Fitting a minibinder to a Post-SET domain protein

The surface this binder covers runs along a largely hydrophobic helix face, with glutamates at its edge, and spills onto neighbouring strands and loops. It belongs to a Post-SET domain-containing protein from Actinomycetota. Nothing here is measured at the bench: every structure and outcome is a computed prediction.

The target sequence: MGAREERLGANEALFREVNEHVAEVAEQFIAGESPMEFSCECGDGACVEKIAMTVDEYEAVRAKATQFAVVPGHEVPDIERVVERHPNYLVIEKQDPDAEEVARETDPRT

The starting 77-residue binder: QDAEEFLKEIFRKLFERFGVEEYADEFVELVFENASYDSEEFDEAFRKFLEEHGLMSDPQFIHALEILVQVFIKARQ

The binder lays its first helix along target L14, E17, H21, E24, V25 and F29. Its fourth helix covers target F15, V18 and V22 and reaches strand residues M36, S39 and K50. Each mutant is built on the current lead and compared with it, beginning with this starting design. Replacements are always in the binder, and target residues are labelled as such.

Should F6→Y/P59→V/I67→L/A75→M be adopted, the target is predicted to be held about equally tightly. Y6 hydrogen-bonds to target E24 but gives up target Q28. L67 spreads from target K50 onto target E37, F38 and S39, M75 adds target I30, and V59 stays marginal. The extra contacts bring no net advantage, and the starting design remains the lead.

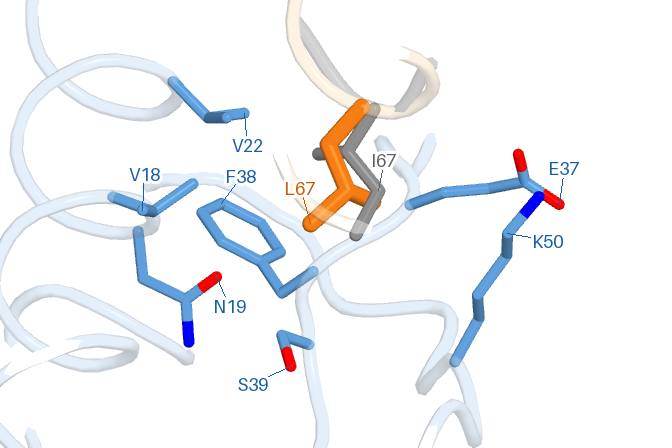
I67→L near target E37, F38, S39 and K50, with the old side chain gray, the new one orange and target residues blue. Here and below, any dashes link polar atoms that lie close in one sampled model; a bond that most other predictions lack is treated as absent in the text.

If H63→I/K74→F is made, the binder is expected to bind worse. H63 hydrogen-bonds to target S39 and the backbone of target V48, whereas isoleucine keeps only packing against target F15 and V48. F74 reaches target M36 but loses the lysine's bond to the backbone of target P35. Both replacements remove polar groups, which may explain the decline, and neither is kept.

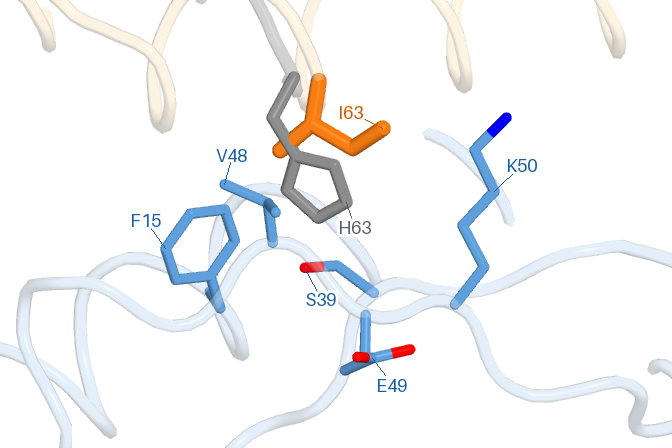
H63→I with target F15, S39, V48, E49 and K50.

It seems from the prediction that the A3→L/E9→R mutant binds more strongly than the current lead. Position 3 still rests on target F29, where leucine offers the ring more hydrophobic surface than alanine. R9 has no stable partner, though its positive charge may suit the nearby target glutamates. Binder I67 and L68 also settle onto target V18. Either replacement could be responsible, and both go forward.

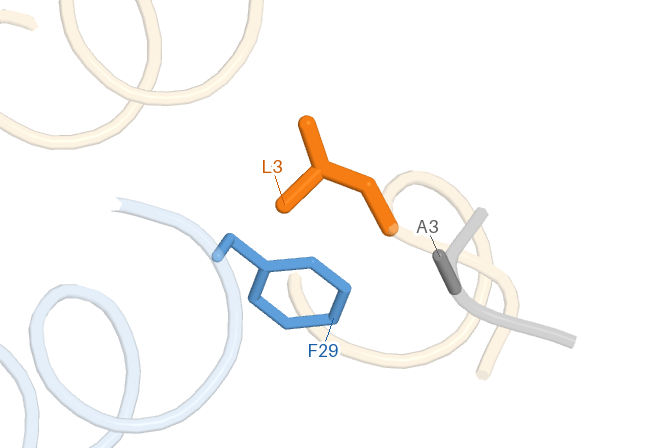
A3→L beside target F29.

The sequence containing F6→L/R17→M is predicted to bind with roughly unchanged tightness. L6 keeps target E24, V25 and F29 while letting go of target Q28. M17 touches target E17 but cannot form the arginine's salt bridge. A new bridge between binder R9 and target E24 may compensate. The lead is unchanged.

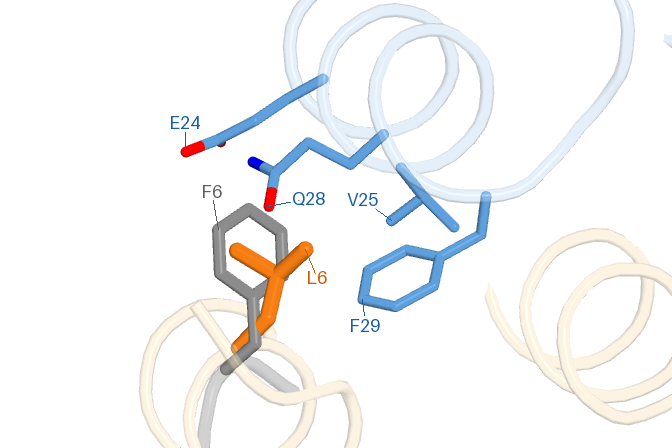
F6→L with target E24, V25, Q28 and F29.

Once F6→E/R17→Y is introduced, the modelled binder holds the target much as before. E6 retains only its packing on target F29 and puts a negative charge near target E24. Y17 stays on target L14 without the bridge to target E17. Binder R9 and K13 now pair with target E24 and E17 respectively, perhaps offsetting these costs. The mutant is set aside.

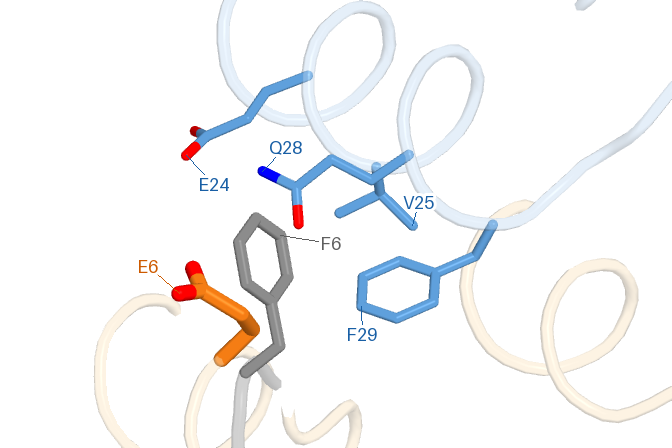
F6→E with target E24, V25, Q28 and F29.

Should E4→R/Q70→F be adopted, the predicted grip stays about the same. Position 4 has no lasting target contact with either charge. F70 trades a hydrogen bond to target K50 for packing against target E37, while binder V71 and K74 shed some contacts. The exchange looks roughly even, and the lead stands.

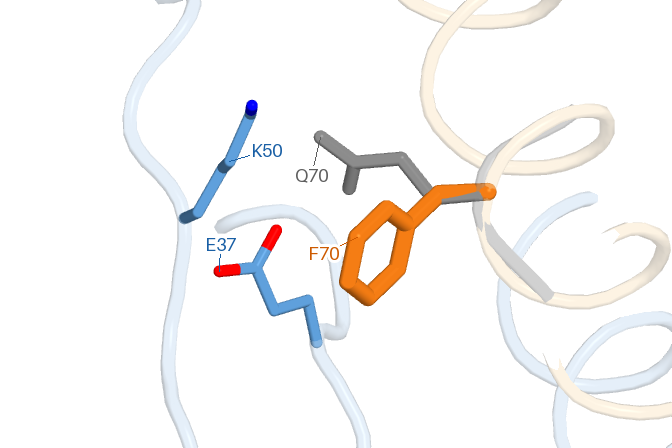
Q70→F beside target E37 and K50.

If Q70→A/A75→E is made, the binder is predicted to bind less well. Alanine at 70 loses the bond to target K50 and offers nothing in return. E75 touches target F29 as well as I30, but a carboxylate is costly to strip of water against such hydrophobic neighbours. Either could account for the drop, and both are discarded.

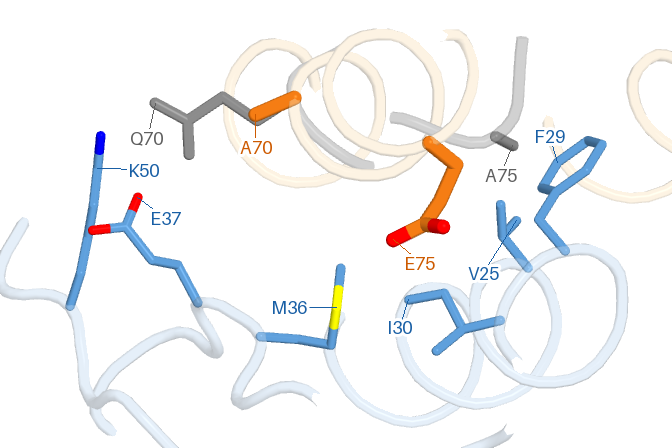
Q70→A/A75→E with target V25, F29, I30, M36, E37 and K50.

The Q60→I/A75→M mutant appears, in the model, to bind less strongly than the current lead. Q60 hydrogen-bonds to target N11 and lies against target L14 and F15; isoleucine loses all three and touches only target G45 and A46. M75 shifts from target I30 to F29. Since methionine at 75 also features in an earlier neutral mutant, losing the glutamine is the likelier cause. The lead stays.

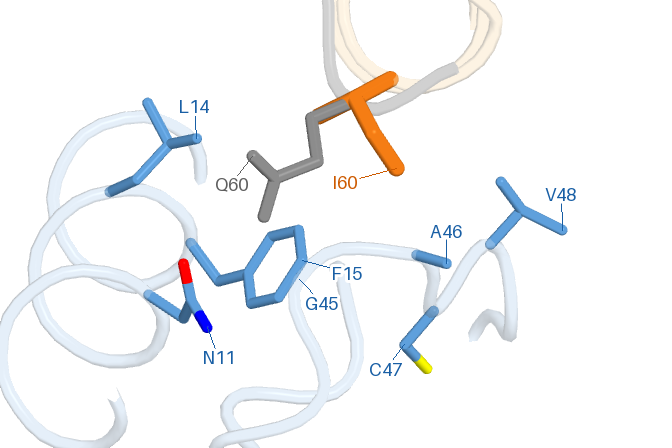
Q60→I with target N11, L14, F15 and the G45 to V48 loop.

The sequence containing D2→T/F6→L is computed to bind more tightly. T2 only grazes target F29, as the aspartate does. L6 again sits on target E24, V25 and F29, and binder R9 again bridges to target E24. This time R17 is retained, and a negative charge is removed near an acidic part of the target. Either may explain the difference from the earlier L6 mutant. This becomes the current lead.

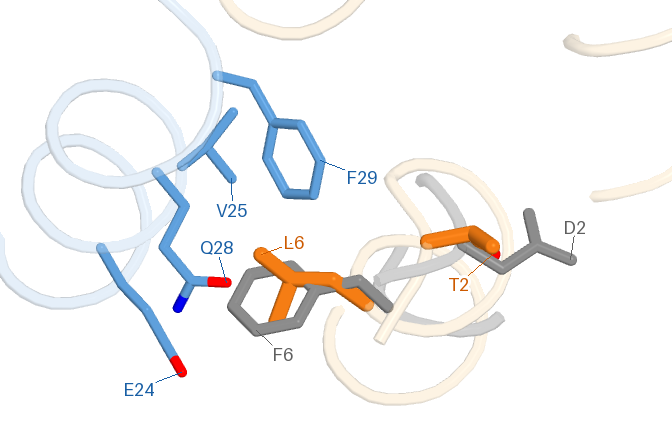
D2→T/F6→L with target E24, V25, Q28 and F29.

Once K8→R/L14→I/Q70→L/R76→M is adopted, the binder is predicted to bind more tightly. L70 replaces the hydrogen bond to target K50 with packing against target E37 and K50, whose side chains have hydrocarbon stems that a leucine can cover. I14 brushes target V18 and H21, and binder F72 gains target V25. R8 and M76 make no steady contact. Better packing is a plausible reason, though no replacement is tested alone, and all four are carried forward.

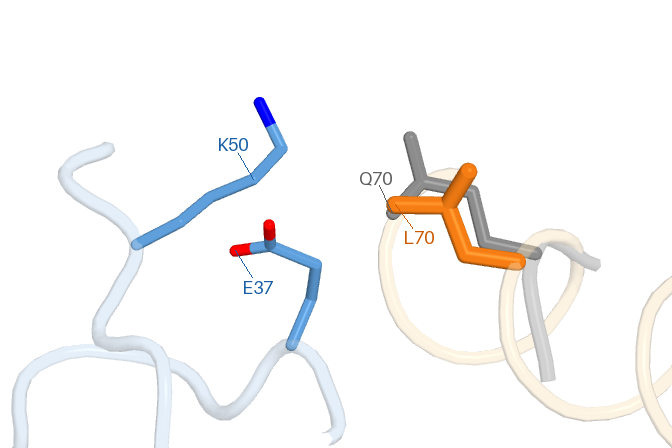
Q70→L beside target E37 and K50.

Should I10→V/L68→K be adopted, the target is expected to be held far more weakly. The mutant has no reliable bound arrangement, so its contacts cannot be read. In the lead, I10 rests on target H21 and L68 on target V18. Valine shortens the first side chain, while lysine would push a charge against the hydrophobic helix face, probably the greater disturbance. Neither is kept.

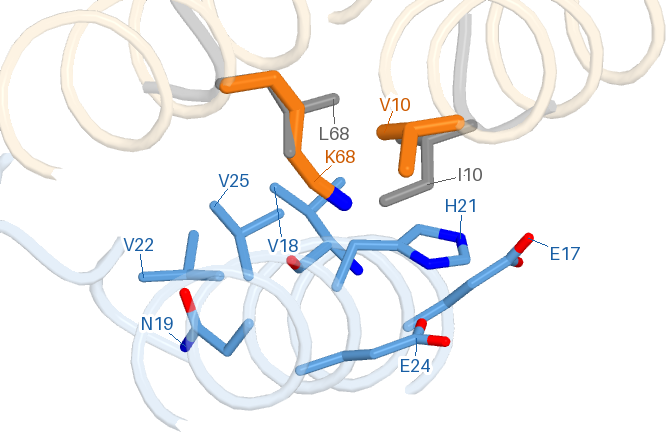
I10→V/L68→K overlaid on the lead's pose, with target V18, H21, V22 and V25.

If T2→S/I14→L/F18→Y/A75→D is made, predicted binding is much worse. S2 and the restored binder L14 barely reach the target, and Y18 lies on target L14 just as phenylalanine does. D75 brings an acid against target F29 and I30, echoing the earlier glutamate. Hydrogen bonds from binder Q1 to target Q28 and binder Q60 to target N11 also vanish. The aspartate is a reasonable suspect among the four, and the lead is retained.

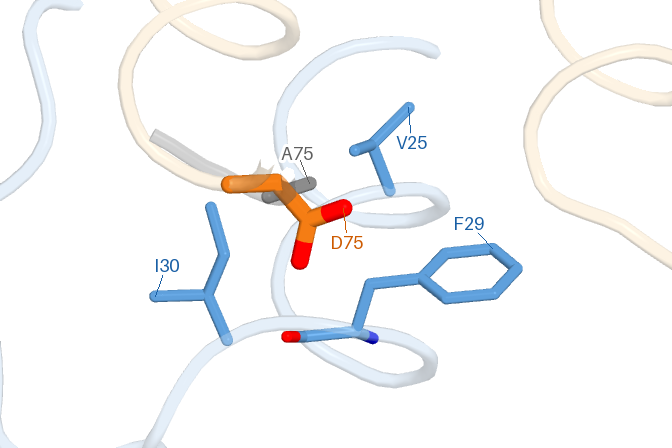
A75→D with target V25, F29 and I30.

It seems that the Q1→H/F72→W mutant has weaker predicted binding than the current lead. H1 loses the hydrogen bond to target Q28 and merely skims target F29. W72, despite its size, no longer holds the contact that phenylalanine makes with target V25, perhaps because the larger ring fits poorly. Both replacements are dropped.

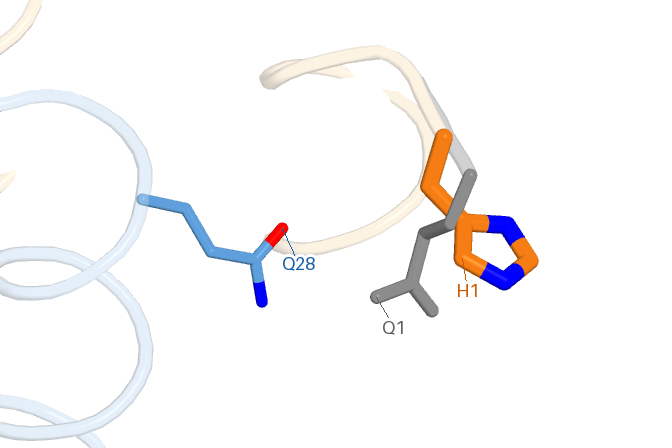
Q1→H beside target Q28.

The sequence containing V71→L/A75→D is modelled as binding far more loosely. L71 meets the same target residues as valine, V22, V25 and M36, while D75 hardly reaches target F29 and I30. Binder L68, L70 and F72 each lose a contact, suggesting that the fourth helix sits less snugly. An acid at 75 again accompanies a decline, though the bulkier leucine may contribute. The lead holds.

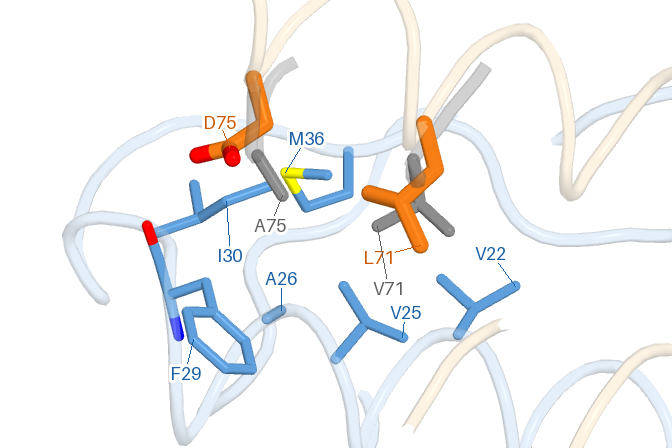
V71→L/A75→D with target V22, V25, F29, I30 and M36.

Once L3→I/R17→Y/V71→K/A75→Y is introduced, the binder is expected to bind far more loosely. No dependable complex emerges, so the lead's contacts are the only guide. K71 would carry a charge in among target V22, V25 and M36, and Y75 could crowd target I30. I3 is a milder change beside target F29, and Y17, which forfeits the bridge to target E17, is tolerated in an earlier mutant. The lysine looks the most disruptive, and none is kept.

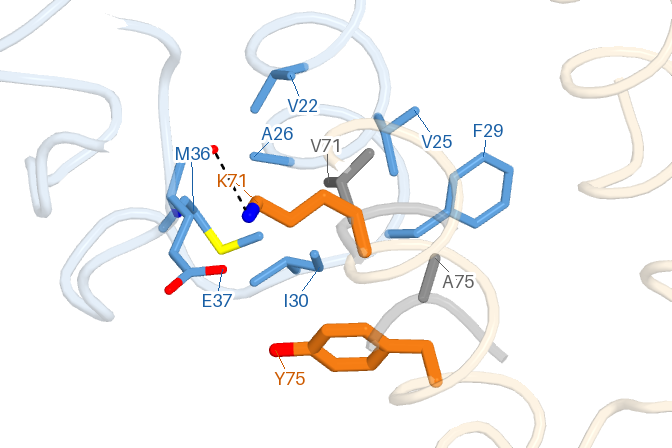
V71→K/A75→Y with target V22, V25, F29, I30 and M36.

Should L6→N/K13→M/L68→K/K74→R be adopted, the predicted hold is far weaker. Again the binder finds no convincing placement. N6 removes a hydrophobic side chain from target V25 and F29, M13 alters a slight contact with target H21, and R74 changes the group that bonds to target S34. K68 is shared with another mutant that cannot be placed, strengthening the suspicion that charge is unwelcome over target V18. The lead remains.

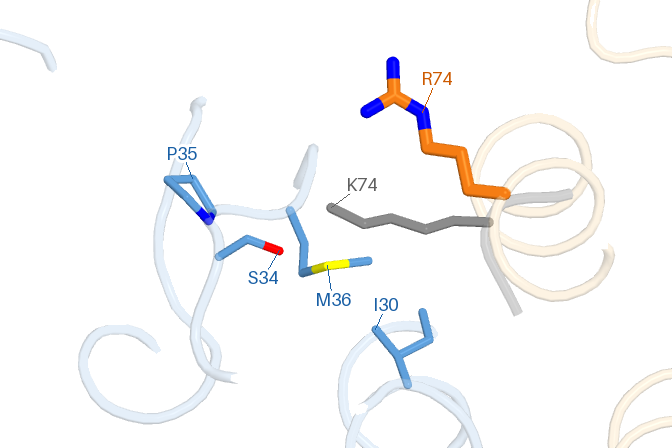
K74→R overlaid on the lead's pose, with target I30, S34, P35 and M36.

If R9→Q/P59→R is made, the binder is predicted to bind about equally well. Q9 loses the salt bridge to target E24, and R59 only skirts target A46 and V48. Binder Q1 also releases target Q28. These peripheral links appear dispensable here, and the lead is unchanged.

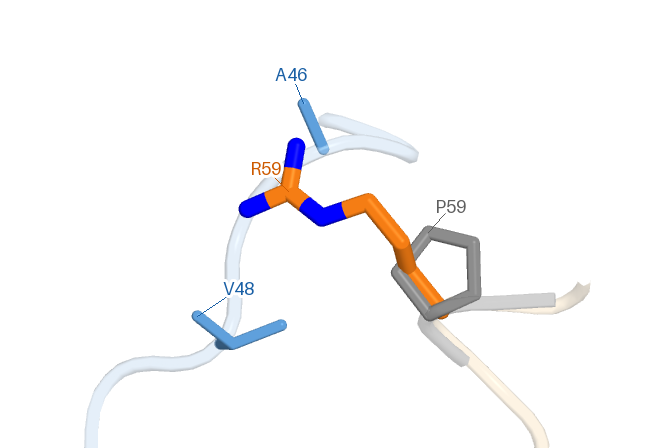
P59→R beside target A46 and V48.

The best design overall therefore carries D2→T/A3→L/F6→L/K8→R/E9→R/L14→I/Q70→L/R76→M. It is predicted to bind far better than the starting design, with a confidently modelled interface.

Its sequence: QTLEELLRRIFRKIFERFGVEEYADEFVELVFENASYDSEEFDEAFRKFLEEHGLMSDPQFIHALEILVLVFIKAMQ

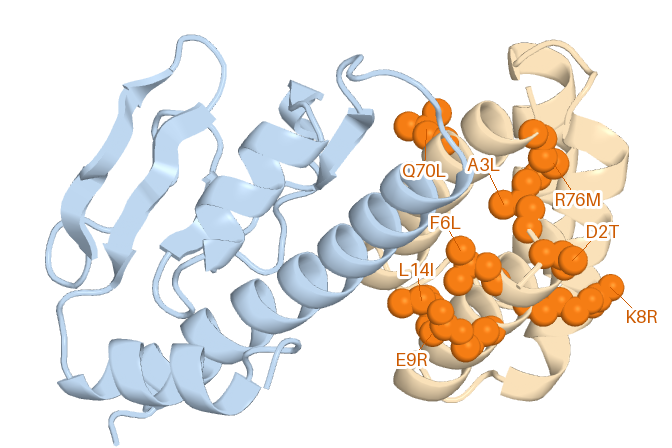
The final complex, with the target pale blue, the binder pale orange and side chains that differ from the start as orange spheres.

The predictions favor a hydrophobic centre on the binder's fourth helix: L68 over target V18, a compact V71 among target V22, V25 and M36, F72 on target V25, and a small, uncharged A75 beside target I30. Leucines at 3 and 6 cover target F29, and another at 70 lies against target E37 and K50. Around this centre they favor keeping hydrogen-bonding side chains, with Q60 facing target N11, H63 facing target S39 and perhaps K74 near target S34. The salt bridges from binder R9 and R17 look more negotiable.

Because every replacement comes with others, these assignments remain inferences. The clearest things to avoid are lysine at 68 or 71 and an acid at 75, all of which set a charge against the target's hydrophobic face, followed by isoleucine in place of the polar residues at 60 and 63.